# Tuning a minibinder against a group II intron maturase domain

The target is a group II intron maturase-specific domain-containing protein from Actinomycetes, possibly just one domain of it. Its site is mostly helical and rich in arginine, with aromatic side chains among the positive charges.

Target sequence: MFLAFLPAASADAVKRMGAVIRTWRLHLRTTTDLAELAWWINPVVRGWMNYYGYFYRTELFPLLRRINTYLVRWARRRFKRLRSFKRAHRWWKDLVQRPPALFAHWAWMTEF

Starting binder, 68 residues: DEEEEDIDDDIEFVMFLLFFGAEKLQSIIKSGDPNDPQIIEAVRSFKEYVEDAIDIIIDIREEEEEEE

Predicted starting complex, target first:
Amino acid sequence: MFLAFLPAASADAVKRMGAVIRTWRLHLRTTTDLAELAWWINPVVRGWMNYYGYFYRTELFPLLRRINTYLVRWARRRFKRLRSFKRAHRWWKDLVQRPPALFAHWAWMTEF
Amino acid sequence: DEEEEDIDDDIEFVMFLLFFGAEKLQSIIKSGDPNDPQIIEAVRSFKEYVEDAIDIIIDIREEEEEEE
């Protein structure tokens, strides 16, 4: 059996995943705790990583970093002391270094 | 008032991404070595910072339209 159709499907799939991430509006959900946001998106993100990770891991990195950017924007809106980029970056570094990883994609991407 | 502060914070984030990406690229340019293998990576990284900045701008515009 020949699996020749994988490359074409991956390009459209990455575009669709980006659209899904935007619909989550993570940065606006400032009354939801970070752990609850993780519980909400981890099943979907883990599915993407499992399905596309063998052939397209590095193609996913920009999308995974975009999720992190949304989470930093969420934190800056929720906690006014984090409106300083220096404090937000330090907060982020401390957060992603803490085991166990709260978000599934932090196994591959912890930069924002 | 608070919505205006959130928009201002998002704009500041855009400026940070573009400034930081440009500074990294300028550092490679100042090295003066056109064969530096890091040039391609620096260009790719800058493209990603620009794309992230565009995403934030799109969010701002969509949020303004929802308020109308």

All structures and changes in binding here are computed, not measured.

The binder presents two helices, the first toward target R77 and F85, the second toward target R22 and R65. Each mutant is compared with the parent, the best design so far. Mutations are always in the binder, and every arginine named belongs to the target.

## 1. Position 9

The mutation is D to N at position 9, where the first helix's aspartate lies against R83 and forms a salt bridge with it.

Predicted binding is stronger, and this mutant becomes the parent. N9 hydrogen-bonds to R76 instead, while binder D59 loses contact with target H27. A neutral amide may suit a position already surrounded by the binder's own acids.

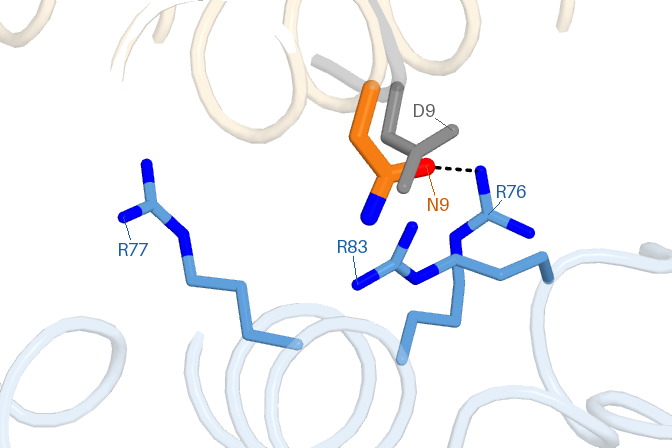
D to N at position 9 beside target R76, R77 and R83, with the old side chain gray, the new one orange and target residues blue. The close-ups each come from a single predicted structure, whose polar contacts are dashed; the description keeps to bonds found in a majority of the models.

## 2. Positions 48 and 58

The second helix takes E to Q at position 48 and I to V at position 58. E48 touches target P62 and pairs with R65; I58 rests on R22.

The combination is predicted to be neutral, so the parent stays. Q48 keeps only the P62 contact, and V58 still reaches R22. Binder Y49 now leans on R65, perhaps offsetting the lost salt bridge.

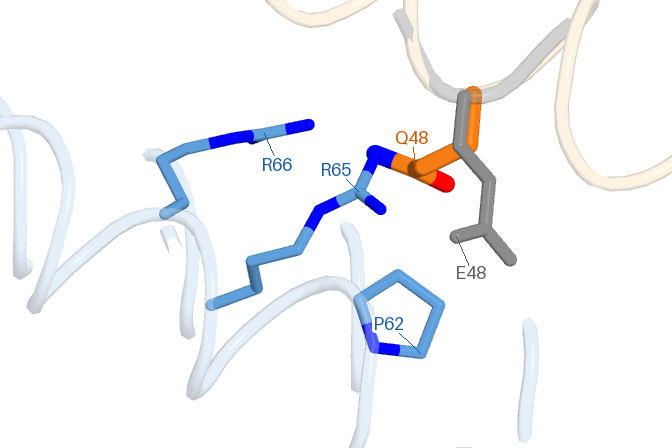
E to Q at position 48, with target P62, R65 and R66.

## 3. Positions 10 and 12

This mutant combines D to L at position 10 with E to L at position 12. D10 forms salt bridges with R73 and R77, while E12 pairs with R76 and touches target F85.

Predicted binding is much weaker, and no reliable complex emerges. Leucine cannot balance arginine's charge, a plausible cost at either position.

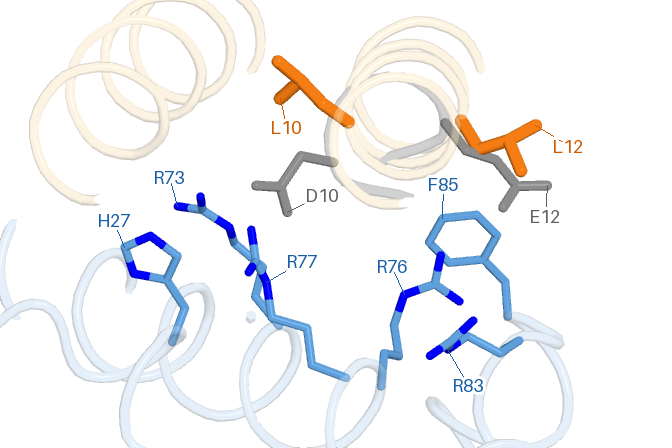
D to L at position 10 and E to L at position 12, overlaid on the parent's pose near target R73, R76, R77 and F85.

## 4. Positions 12 and 56

Here the mutations are E to Y at position 12 and I to E at position 56. E12 meets R76 and target F85; I56, on the second helix, sits against R73.

The pair is computed to be highly unfavorable, leaving the binder's placement uncertain. Glutamate at 56 may replace useful nonpolar packing with a partly buried charge, though losing E12 could also matter.

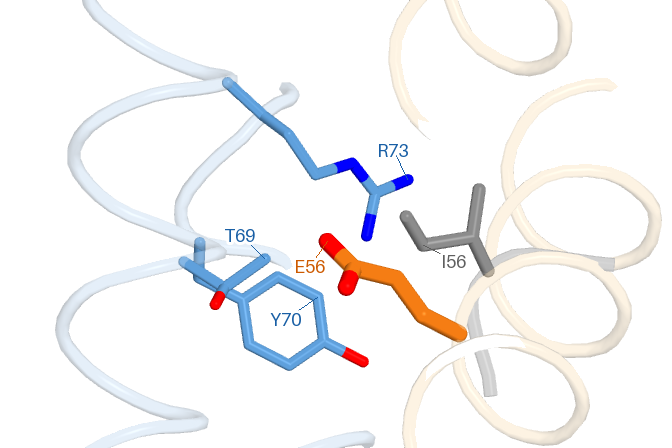
I to E at position 56, overlaid on the parent's pose beside target T69, Y70 and R73.

## 5. Position 13

The single mutation is F to E at position 13. This ring nestles among target T69, V72, R73, F85 and F112.

It is predicted to be severely deleterious, with no trustworthy binding geometry. Despite the surrounding arginines, this patch apparently needs a hydrophobic occupant: glutamate covers less surface and is costly to remove from water.

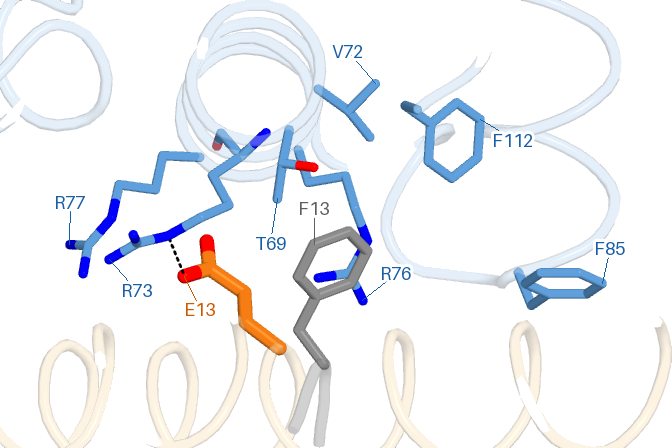
F to E at position 13, among target T69, V72, R73, F85 and F112.

## 6. Positions 6, 9 and 12

The first helix receives D to M at position 6, N to S at position 9 and E to H at position 12. D6 pairs with R77 and R83, N9 hydrogen-bonds to R76, and E12 contacts R76 and target F85.

The mutant is inferior by the score. M6 still lies against R77 and S9 hydrogen-bonds to R76, but H12 only grazes R76. The lost salt bridges at 6 and 12 are a likely cause.

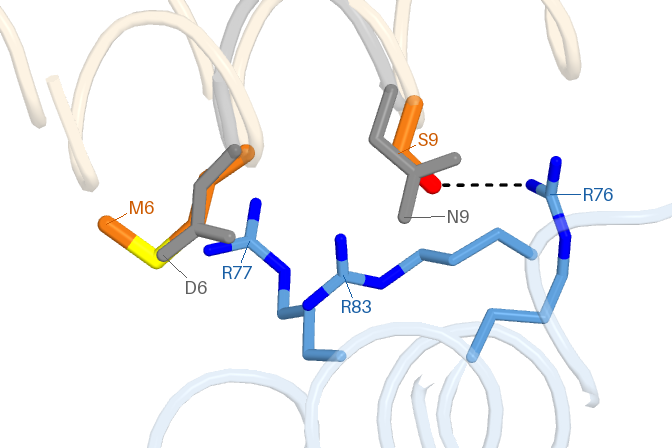
N to S at position 9 and D to M at position 6, near target R76, R77 and R83.

## 7. Positions 10, 13 and 59

This mutant carries D to L at position 10, F to L at position 13 and D to E at position 59. D10 pairs with R73 and R77, and F13 fills the hydrophobic patch. D59 bridges R22 and R73 and hydrogen-bonds to target Y70.

Together they are predicted to diminish binding sharply, and the pose is unresolved. A missing charge, a missing ring or an overlong acid could each be responsible.

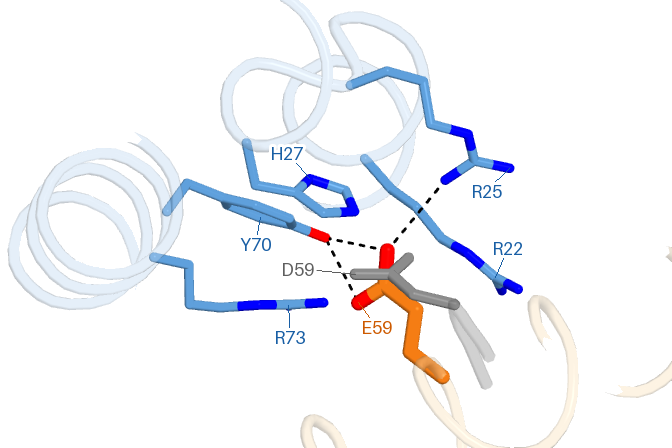
D to E at position 59, with target R22, Y70 and R73.

## 8. Positions 16 and 62

The mutations are F to H at position 16, whose ring rests on target F85, and E to D at position 62, whose acid pairs with R25 in a loop.

Predicted binding is weaker. H16 still meets F85, D62 merely brushes R22, and binder F13 gains contact with R76. Polar histidine may cover F85 less well, and aspartate seems too short to reach R25.

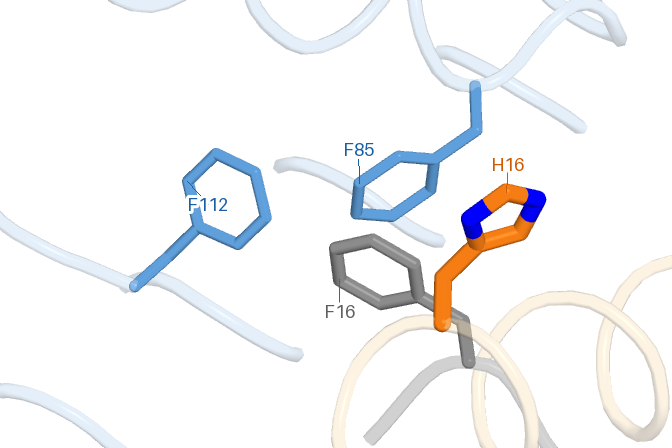
F to H at position 16, beside target F85 and F112.

## 9. Positions 12, 13 and 48

Next come E to K at position 12, F to M at position 13 and E to K at position 48. The glutamates pair with R76 and R65, respectively, and F13 occupies the patch around target V72.

By the score this mutant is far inferior, and it cannot be placed with confidence. The lysines probably repel the arginines, obscuring whether methionine could replace the ring.

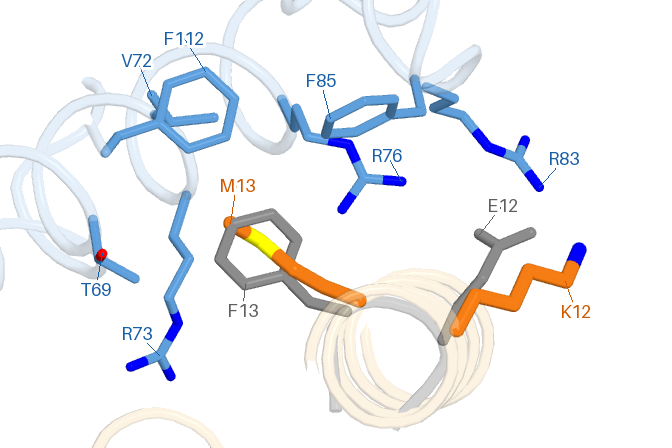
F to M at position 13 and E to K at position 12, near target V72, R73, R76 and F85.

## 10. Positions 10, 13 and 48

This mutant joins D to Y at position 10, F to S at position 13 and E to Q at position 48. D10 engages R73 and R77, F13 the hydrophobic patch, and E48 target P62 and R65.

The set is computed to be strongly unfavorable, with no dependable pose. Q48 was tolerated in mutant 2, so suspicion falls on the lost acid at 10 and on serine, too small to fill the patch.

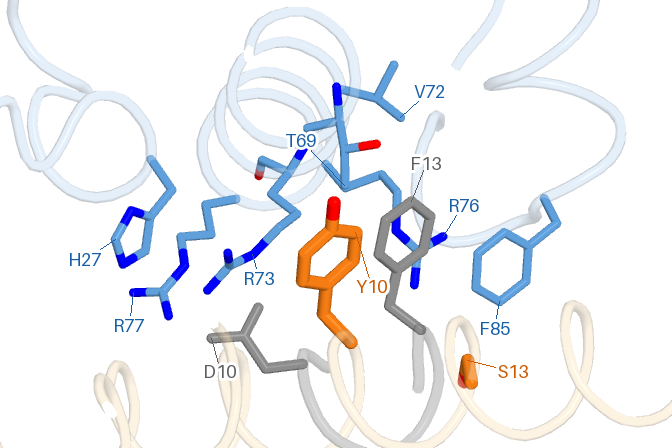
F to S at position 13 and D to Y at position 10, overlaid on the parent's pose near target V72, R73, R77 and F85.

## 11. Positions 16 and 59

The mutations are F to I at position 16 and D to K at position 59. F16 covers target F85; D59 links target R22, Y70 and R73.

Predicted binding is far weaker, and the complex is too uncertain to interpret. A positive charge between arginines is the likelier problem, although isoleucine may contribute.

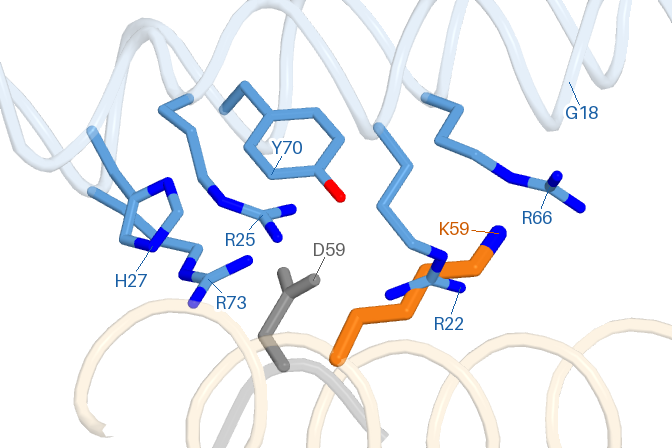
D to K at position 59, overlaid on the parent's pose among target R22, Y70 and R73.

## 12. Positions 5 and 10

Early in the first helix, the mutations are E to Q at position 5 and D to W at position 10. E5 pairs with R83, and D10 with R73 and R77.

These are predicted to be highly deleterious, again without a credible pose. Every mutant lacking D10 has fared this way, suggesting that its compact charge matters, though it is never mutated alone.

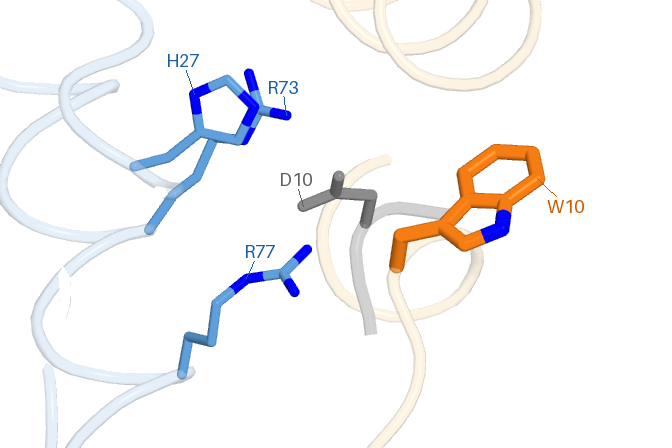
D to W at position 10, with target H27, R73 and R77.

## 13. Positions 52 and 62

The second helix takes D to N at position 52 and E to L at position 62. These acids form salt bridges with R65 and R25, respectively.

The pair is predicted to boost binding and gives the new parent. N52 hydrogen-bonds to target T69, while L62 hardly reaches R22. Elsewhere, binder N9 and F13 settle against R76, and L17 against target F112. Binder E12 and E63 lose salt bridges, and F13 leaves T69. A slightly different seating may explain the gain, but neither mutation can be credited alone.

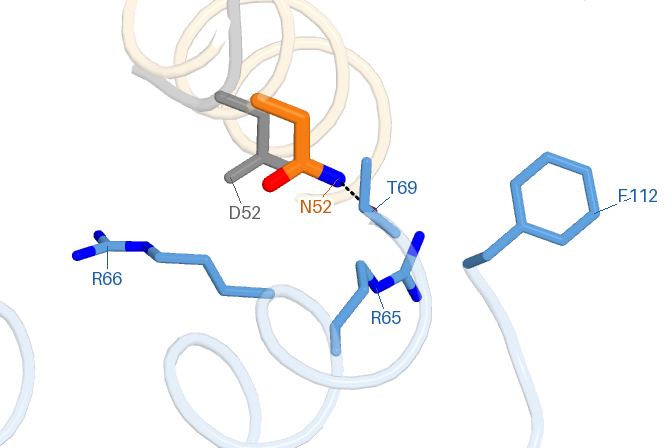
D to N at position 52, near target R65, R66, T69 and F112.

## 14. Positions 16, 20 and 45

This mutant has F to M at position 16, F to Y at position 20 and S to E at position 45. Both rings touch target F85; S45, on the second helix, has no lasting target contact.

The combination is computed to be favorable and becomes the parent. M16 and Y20 keep F85 covered, and Y20 also touches and hydrogen-bonds to target H89. E45 forms a salt bridge with R65, binder Y49 hydrogen-bonds to that arginine, and E48 gains contact with target P62. Adding polar contacts while preserving nonpolar cover probably helps, though the contributions are inseparable.

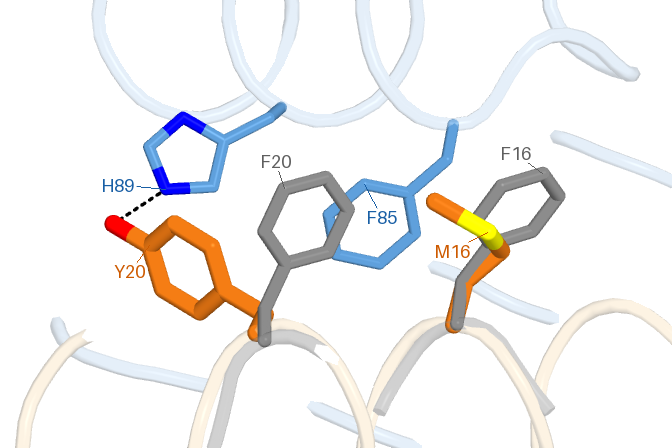
F to Y at position 20 and F to M at position 16, beside target F85 and H89.

## 15. Positions 48 and 62

The mutations are E to S at position 48 and L to E at position 62. E48 lies against target P62 and pairs with R65; binder L62 skims R22.

Predicted binding is much weaker. S48 scarcely reaches R65, and binder D55 loses a backbone hydrogen bond to R22. New salt bridges, from E62 to R25 and E5 to R83, do not compensate. Since glutamine was tolerated at 48, length may matter more than charge there; restoring E62 may also undo part of the earlier gain.

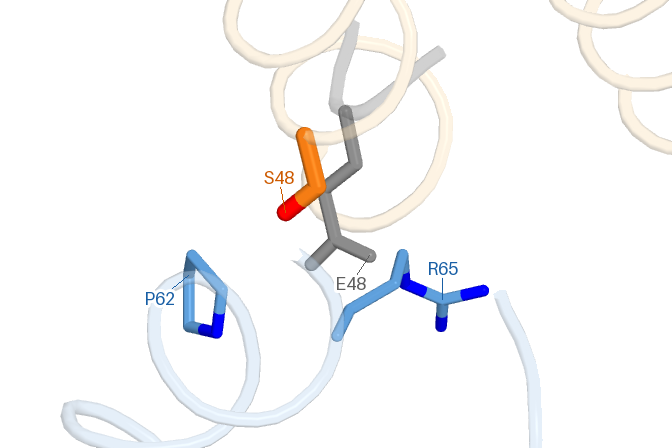
E to S at position 48, with target P62 and R65.

## 16. Position 52

The mutation is N to L at position 52, where the amide hydrogen-bonds to target T69.

The change is predicted to be neutral, and the parent is retained. L52 lies along R65 and R66, binder F13 and I56 reach T69, and D55 pairs with R66. Meanwhile, binder E45 loses its salt bridge and E48 its packing. These exchanges seem to cancel, so the T69 hydrogen bond looks replaceable.

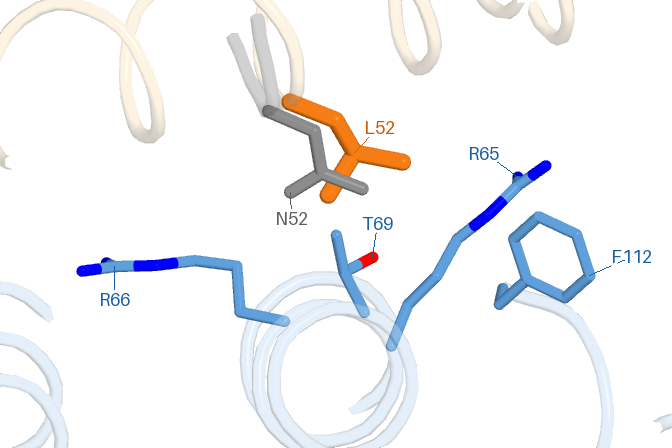
N to L at position 52, near target R65, R66 and T69.

## 17. Positions 5, 52 and 59

This mutant combines E to L at position 5, N to Q at position 52 and D to Y at position 59. E5 now pairs with target K80, N52 bonds to target T69, and D59 links target R22, Y70 and R73.

They are predicted to diminish binding greatly. L5 finds no stable partner, while Q52 keeps the T69 bond. Y59 only leans on R22, from which binder D55 and I58 lose contacts. Dismantling the D59 network is the most plausible cause.

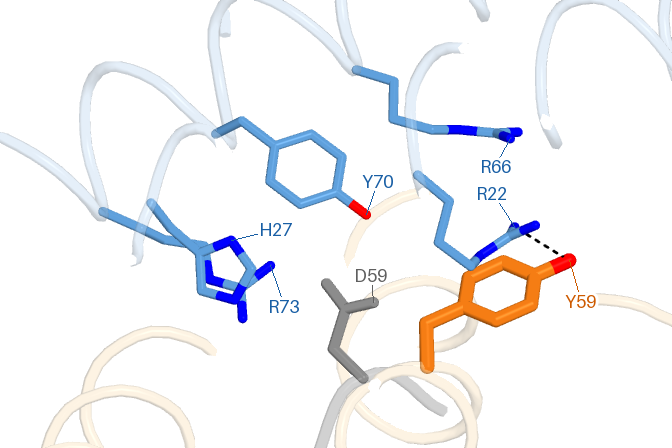
D to Y at position 59, among target R22, Y70 and R73.

## The resulting design

Mutant 14, which inherits the mutations of mutants 1 and 13, is the best overall. Its predicted binding is far stronger than the starting binder's, and its interface is modelled with confidence.

Final sequence: DEEEEDIDNDIEFVMMLLFYGAEKLQSIIKSGDPNDPQIIEAVREFKEYVENAIDIIIDIRLEEEEEE

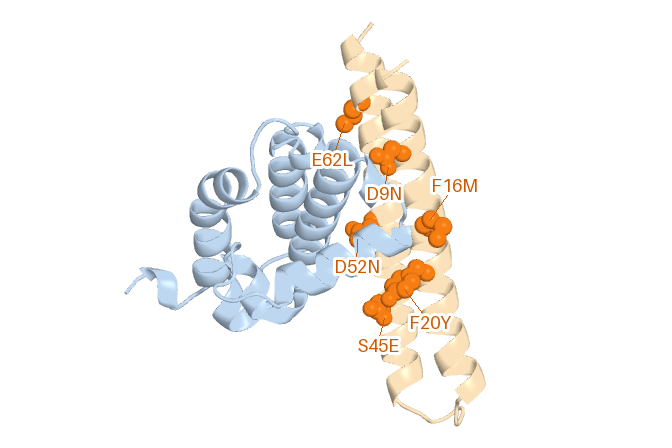
The final complex, with the target pale blue, the binder pale orange and side chains that differ from the start as orange spheres.

## What this target wants

The predictions favor a hydrophobic anchor flanked by well-placed acids. Binder F13 fills the patch around target V72, F85 and F112, with M16 and L17 extending the nonpolar cover and Y20 reaching target H89. Binder D10 pairs with R73 and R77, and D59 with R22 and R73. Both appear to need a short acid, although that evidence comes from combined mutations.

Around this core, the predictions favor keeping acids at binder positions 6, 12 and 45, a long polar side chain at 48 and nonpolar packing at 56. Neutral residues also have a place: asparagine at 9, asparagine or leucine at 52, and possibly leucine at 62.

They argue against charging or shrinking position 13, replacing D10 or D59, and pointing lysines at the arginines. Even on this basic surface, an extra salt bridge does not guarantee stronger predicted binding.